The target is a CMP-dCMP deaminase zinc-binding protein.

Target sequence: MPIPPTVRRATDATEFDTAERCAILEVSNSVDDSAVSIARARVAAGVTTAWHRLHGTAERYLIISGEGIVEVGNDLRDTVTAGDVVWIPPDAAQRIINTGDDELLFYAICTPRFEPACYEALD

Starting nanobody sequence: EVQLVESGGGLVQPGRSLTLSCAASGFDFSKYEMGWYRQAPGKQRELVAAIIGSATNYADSVKGRFTISRDNAKNSIYLQMNSLRPEDTALYYCAARLGYTPNALYWGQGTQVTVSS

Co-folded model of the target and the binder:
Amino acid sequence: MPIPPTVRRATDATEFDTAERCAILEVSNSVDDSAVSIARARVAAGVTTAWHRLHGTAERYLIISGEGIVEVGNDLRDTVTAGDVVWIPPDAAQRIINTGDDELLFYAICTPRFEPACYEALD
Amino acid sequence: EVQLVESGGGLVQPGRSLTLSCAASGFDFSKYEMGWYRQAPGKQRELVAAIIGSATNYADSVKGRFTISRDNAKNSIYLQMNSLRPEDTALYYCAARLGYTPNALYWGQGTQVTVSS
């Protein structure tokens, strides 16, 4: 069933630290809107997130603030700053490195929605 | 039914070591994040260490002293706690994160660690 128009309030979500070495605030992820999920990721200065891939789900990192280096698969290693979008196709290995002095903040936007069962750790 | 059973807690002198164990059942253990949390009297429960696959994350206060590990064949995680300090005194909980909502985070009953001279 489609849901009516609504606001997904960030203040209704609880941020938590993950084994991936980022803090996640899941803003929108429900079976009622299964085409997409949106979570905010916060990575402390000097931290590298865990290598992983998502089976069957594409992901974008929309960079809000900070600076870093993103690595996707074997071929992409590039810098990112605020406003940048990283495209990560399904099944591609991924991680991001906070190379700045402040926290690196971005939205992880998954299509279809992120489900924990699709996650494969590569470390 | 998800079940998490901790063991290995006890009374120990500062500077000593303990190993905590957690046996898990009722879910596909190897696919999900597992973690150790702790709660001291009057304080909020806090993450100590988390593991998914071989990737790990530690609270700043325990980095270099504590090591989380996982044995998928035994459906178990472990916490090696070295150089224990009085501020590590807490009830330690095993947790399994099957999703990102609060009701998808499952808890064991906890095992007490007390660090005092």

The structures and binding effects described here, however plausible, are computed rather than measured.

## Trial 1: Ala55

What happens with glutamate in place of Ala55, in the binder's CDR2 loop? Predicted affinity decreases relative to the starting design, which remains the baseline. Alanine only grazes the target's Ala19, Arg21, Ala50 and Asp123, and the glutamate variant has no reliable placement. A long acidic side chain may crowd this spot or repel Asp123.

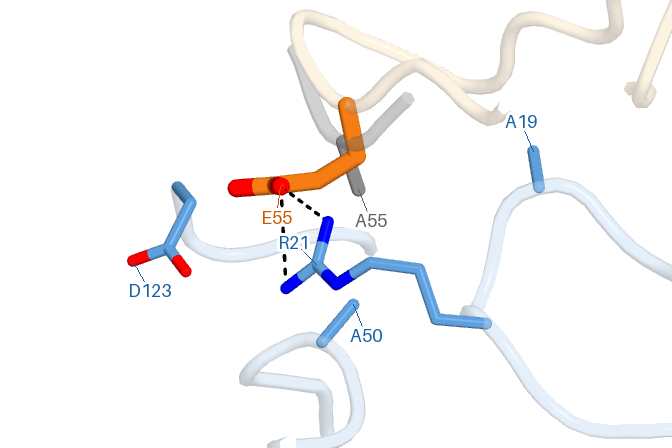
Glutamate (orange) in place of Ala55 (gray), with target residues Ala19, Arg21, Ala50 and Asp123 in blue. In every panel, a dashed line is a polar contact in that particular model; the text counts only contacts that most of the models share.

## Trial 2: Thr101

How does glutamine in place of Thr101, in CDR3, fare? The variant is predicted to bind more tightly and becomes the baseline. Threonine has no consistent partner, whereas glutamine hydrogen-bonds to the target's Glu26. Its longer side chain probably brings a hydrogen-bond donor within reach of that acidic residue. Meanwhile, binder Asn57 stops resting against target Thr18.

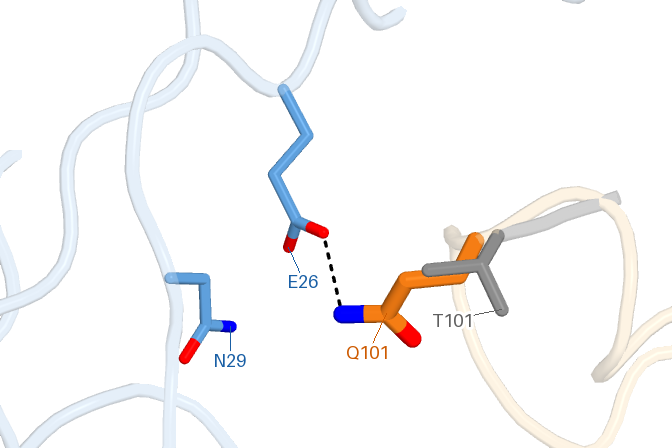
Glutamine in place of Thr101, with target Glu26 and Asn29.

## Trial 3: Glu33

What about tryptophan in place of Glu33, in CDR1? This change is expected to reduce affinity greatly, so the baseline stands. Glutamate lies against target Thr18 and Ala19 and hydrogen-bonds to the Ala19 backbone. With tryptophan, no convincing complex emerges, perhaps because the bulky ring cannot reproduce that close polar fit.

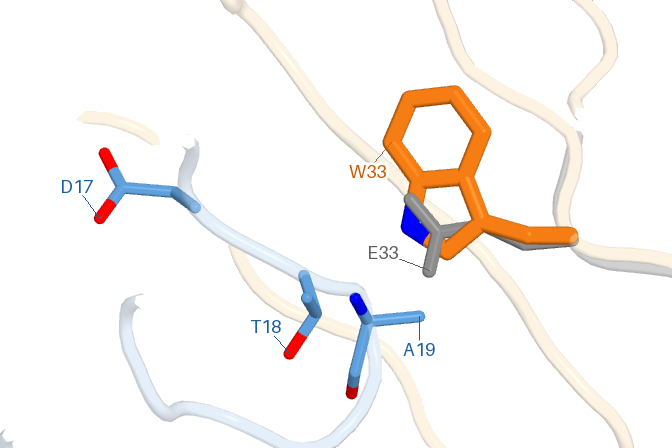
Tryptophan in place of Glu33, overlaid on the earlier pose with target Asp17, Thr18 and Ala19.

## Trial 4: Ser54

What does arginine in place of Ser54 do in CDR2? It makes a far poorer predicted binder and is dropped. Serine hydrogen-bonds to the backbone of Asp123, the target's last residue, while the variant's placement is uncertain. Although arginine might seem a natural partner for aspartate, a backbone contact may call for serine's short reach.

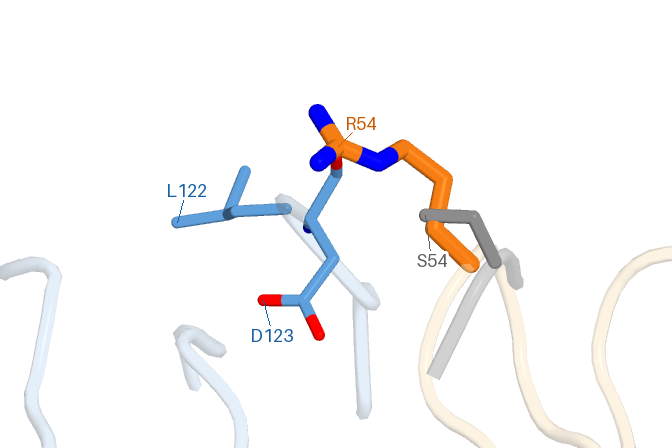
Arginine in place of Ser54, overlaid on the earlier pose with target Leu122 and Asp123.

## Trial 5: Ala55

How does CDR2 respond to valine in place of Ala55? Predicted affinity decreases sharply, and alanine stays. Its light contacts with target Ala19, Arg21, Ala50 and Asp123 give way to a poorly defined complex. Valine is neutral and branched, so charge alone cannot explain both substitutions here, and shape probably matters.

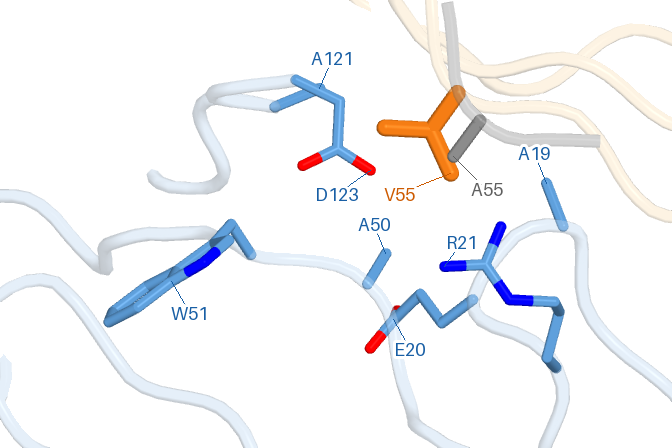
Valine in place of Ala55, with target residues including Ala19, Arg21, Ala50 and Asp123.

## Trial 6: Arg97

What follows from serine in place of Arg97, in CDR3? The variant is predicted to bind much more weakly and is set aside. Arginine leans on the target's Phe16, and with serine no dependable binding arrangement appears. A long side chain with a flat, cationic tip suits an aromatic ring, which serine is probably too short to reach.

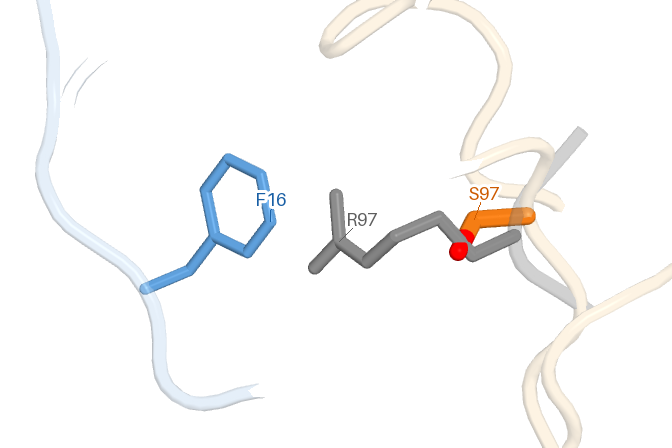
Serine in place of Arg97, overlaid on the earlier pose with target Phe16.

## Trial 7: Asp28

What is the effect of threonine in place of Asp28, in CDR1? It is expected to enhance affinity and joins Gln101 in the baseline. Neither residue makes a lasting target contact, but nearby binder Lys31 now sits against target Ala117 and hydrogen-bonds to its backbone. The benefit seems indirect, possibly through the loop's shape or charge.

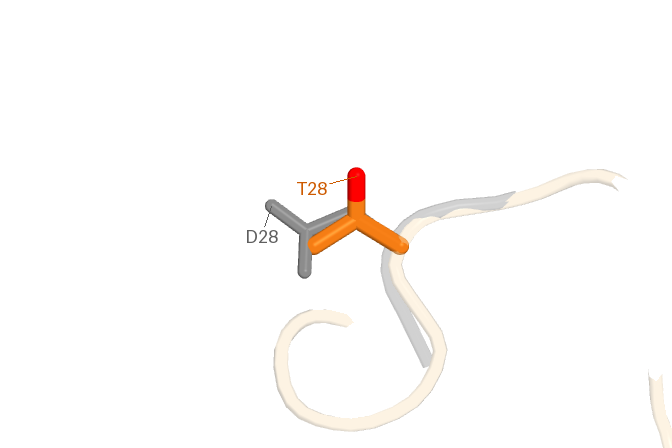
Threonine in place of Asp28, with no target residue close enough to draw.

## Trial 8: Ala55

How does glycine in place of Ala55 compare? It is predicted to diminish binding severely, leaving the baseline unchanged. In this baseline, the alanine's backbone hydrogen-bonds to target Asp123, but the glycine variant cannot be placed with confidence. Glycine may loosen CDR2. Together with glutamate and valine, it suggests that this position needs both small size and some backbone restraint.

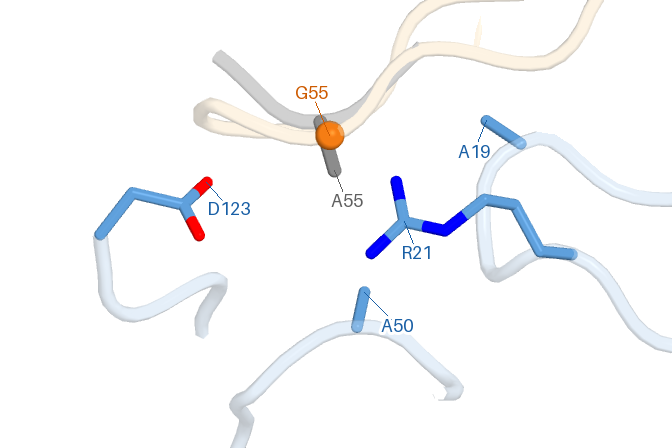
Glycine in place of Ala55, overlaid on the earlier pose with target Ala19, Arg21, Ala50 and Asp123.

## Trial 9: Tyr100

What happens in CDR3 with methionine in place of Tyr100? The result is a much poorer predicted binder, so tyrosine remains. Its ring nestles against target Phe16, Ile24, Glu26 and Phe114, whereas the variant has no clear position on the target. Methionine is hydrophobic too, but this largely nonpolar patch seems to prefer a broad, rigid ring.

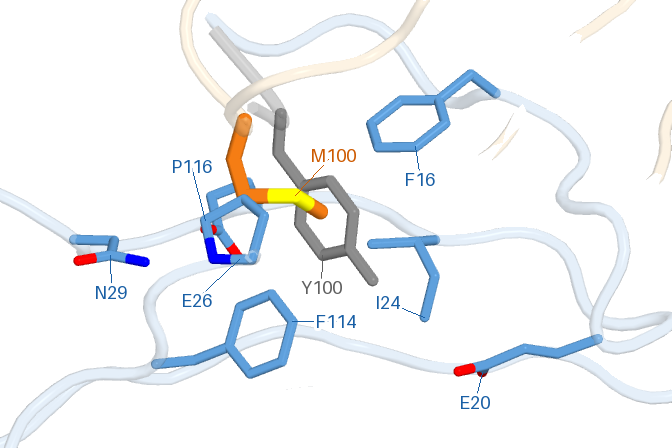
Methionine in place of Tyr100, with target residues including Phe16, Ile24, Glu26 and Phe114.

## Trial 10: Gly99

What about valine in place of Gly99, also in CDR3? Predicted affinity increases, and Val99 enters the baseline alongside Thr28 and Gln101. Glycine merely brushes target Pro116, while valine fits against target Phe114 and Tyr119, plausibly burying more nonpolar surface.

Other contacts shift too. Binder Ser54 and Arg97 gain hydrogen bonds to the backbones of target Asp123 and Asp17, respectively. Binder Leu98 takes over from Tyr32 against target Pro116, and binder Lys31 loses its hold on target Ala117.

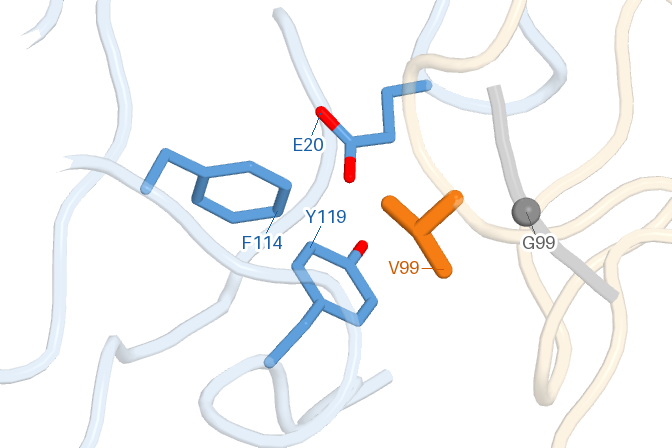
Valine in place of Gly99, with the old binder overlaid on the new pose beside target Glu20, Phe114 and Tyr119.

## Trial 11: Asn57

How does aspartate in place of Asn57 fare in CDR2? It is expected to reduce affinity substantially and is not kept. Asparagine hydrogen-bonds to the backbone of target Thr18 and lies against Ala19 and Arg21; the variant yields no trustworthy complex. Aspartate has nearly the same shape, so the likely cause is its charge or the loss of the amide's hydrogen-bond donor.

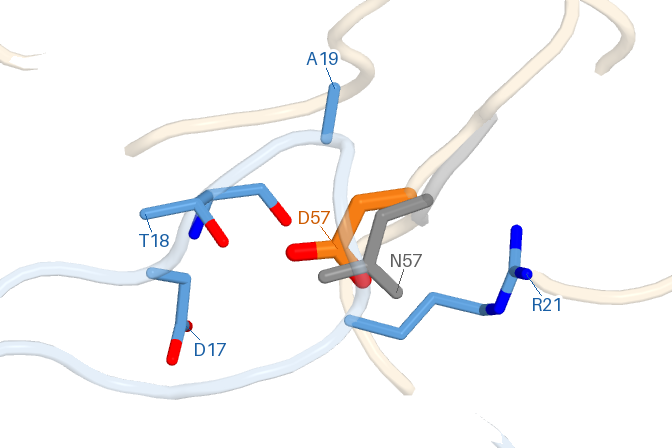
Aspartate in place of Asn57, overlaid on the earlier pose with target Asp17, Thr18, Ala19 and Arg21.

## Trial 12: Glu33

What does serine in place of Glu33 do? Predicted affinity decreases steeply, and the baseline holds. Glutamate still touches target Ala19 and hydrogen-bonds to its backbone, while the serine variant's placement is unresolved. Serine can form hydrogen bonds, but probably cannot span this gap from CDR1.

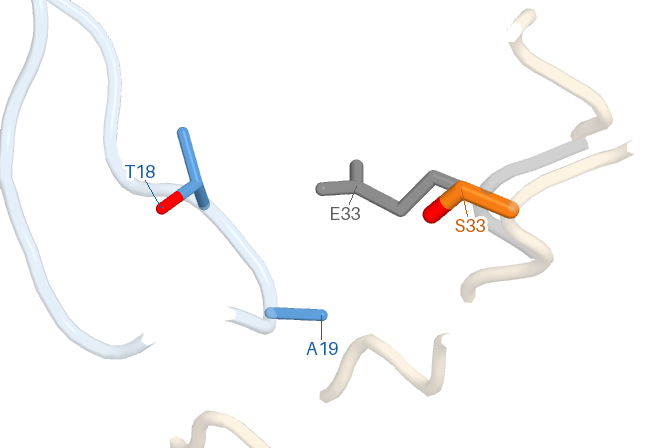
Serine in place of Glu33, overlaid on the earlier pose with target Thr18 and Ala19.

## Trial 13: Glu33

And what of valine in place of Glu33? This variant is predicted to bind far more weakly and is discarded. It finds no well-defined seat on the target. Valine could in principle suit the methyl group of target Ala19, but its side chain cannot supply glutamate's hydrogen bond to that residue's backbone.

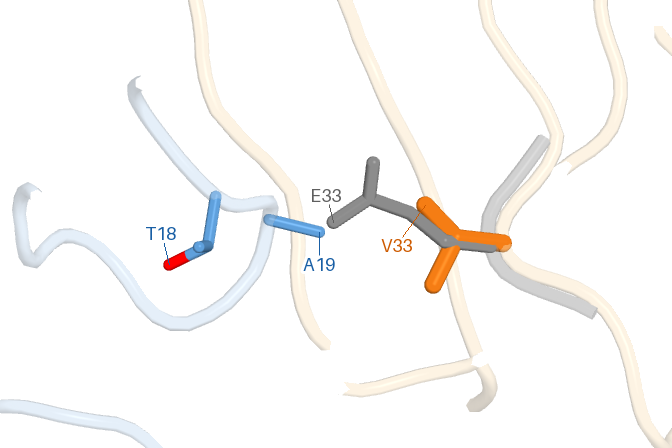
Valine in place of Glu33, overlaid on the earlier pose with target Thr18 and Ala19.

## Trial 14: Glu33

How does tryptophan in place of Glu33 behave now that the binder carries Thr28 and Val99? It is again predicted to diminish binding greatly, and glutamate stays. No credible arrangement replaces the contacts with target Ala19. Small, branched and aromatic replacements all lose, suggesting that glutamate's length and polar tip matter together.

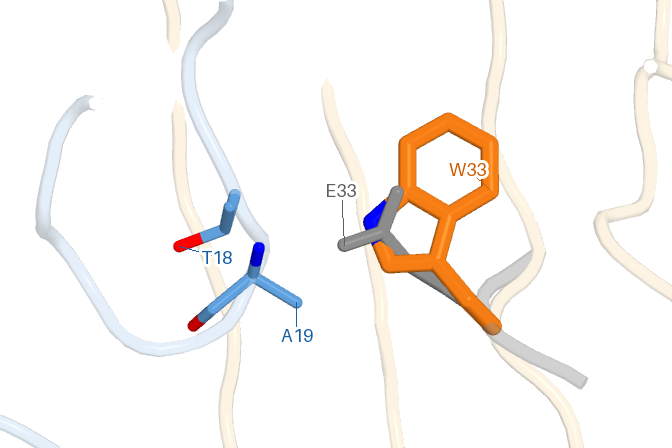
Tryptophan in place of Glu33, overlaid on the earlier pose with target Thr18 and Ala19.

## Trial 15: Leu98

What follows from threonine in place of Leu98, in CDR3? The variant is a poorer predicted binder, so leucine is retained. Both residues rest on target Pro116, and the contacts alone do not explain the difference. The smaller, more polar threonine may cover the proline ring less well.

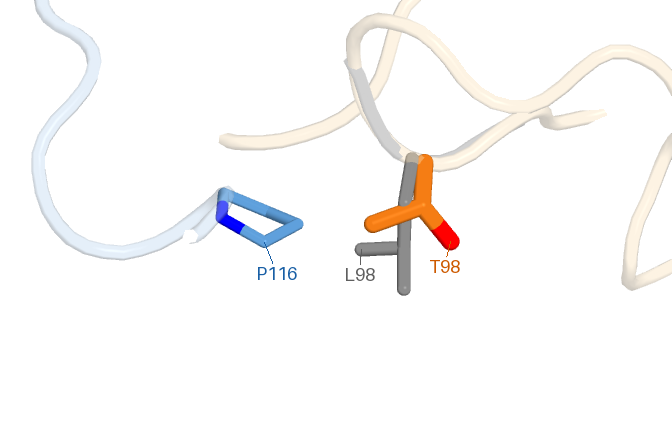
Threonine in place of Leu98, with target Pro116.

## Trial 16: Gln101

What is the effect of tryptophan in place of Gln101? It is expected to reduce affinity sharply and is not carried forward. In this baseline, glutamine only skims target Phe16, Glu26 and Pro116. Tryptophan settles against Pro116, and binder Tyr100 gains contacts with target Thr18 and Ile24. These additions leave the loss unexplained, though the large ring may disturb the fit of CDR3.

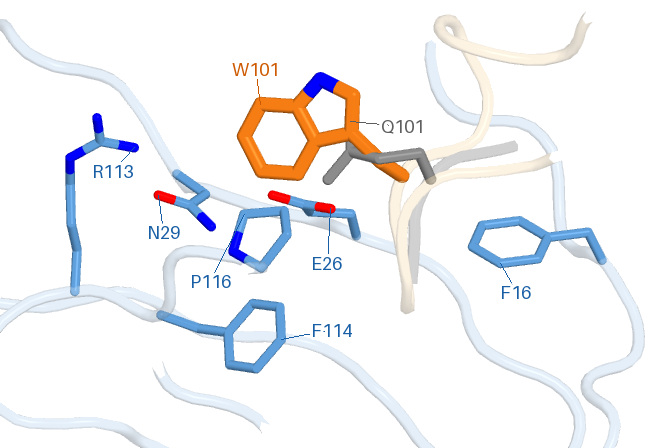
Tryptophan in place of Gln101, with target residues including Phe16, Glu26 and Pro116.

## Trial 17: Thr56

How does serine in place of Thr56 compare, in CDR2? Predicted affinity is about the same, and the baseline keeps threonine. Both residues hydrogen-bond to target Arg21 through their own backbone, which probably explains why losing a methyl group matters little.

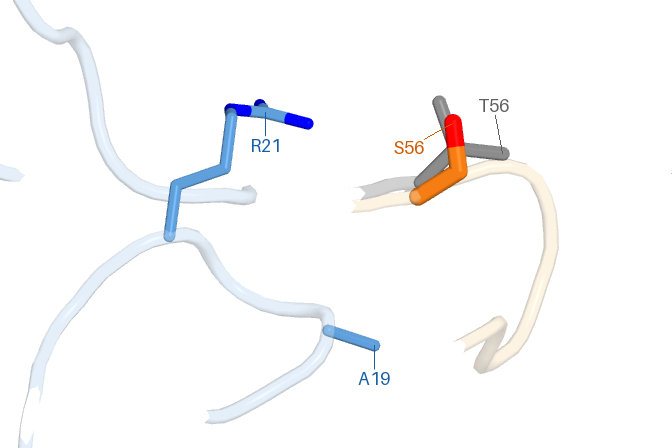
Serine in place of Thr56, with target Ala19 and Arg21.

## The final design

The best design has threonine in place of Asp28, valine in place of Gly99 and glutamine in place of Thr101. It is a far better predicted binder than the start, with moderate confidence in its modelled interface.

Final sequence: EVQLVESGGGLVQPGRSLTLSCAASGFTFSKYEMGWYRQAPGKQRELVAAIIGSATNYADSVKGRFTISRDNAKNSIYLQMNSLRPEDTALYYCAARLVYQPNALYWGQGTQVTVSS

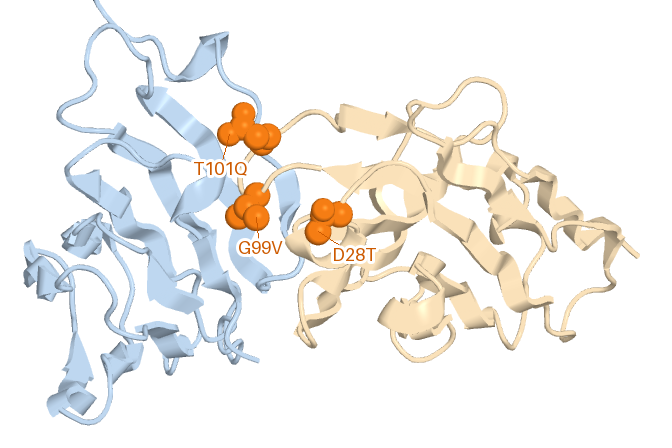
The whole final complex, with the target pale blue, the binder pale orange and the changed side chains as orange spheres.

The predictions favor nonpolar cover for the target's rings, supplied by CDR3. Binder Arg97 and Pro102 meet target Phe16, Leu98 meets target Pro116, and Val99 and Tyr100 meet target Phe114 and Tyr119. Tyr100 now also hydrogen-bonds to target Glu20. The preferred side chains are long and cationic at 97, aliphatic at 98 and 99, and aromatic at 100. Glutamine at 101 and threonine at 28 are favored despite little or no direct contact.

They also favor hydrogen bonds to the target's backbone, from binder Glu33 to Ala19, Asn57 to Thr18, Arg97 to Asp17 and Ser54 to Asp123. Binder Leu47, Ala50 and Ile52 add packing around target Asp17, Ala19 and Tyr119, though no trial tests them. Position 55 does best with alanine, while 56 accepts threonine or serine.

The predictions argue against replacing binder Glu33, introducing arginine at 54 or aspartate at 57, shortening 97 or 98, removing the ring at 100, or putting tryptophan at 101.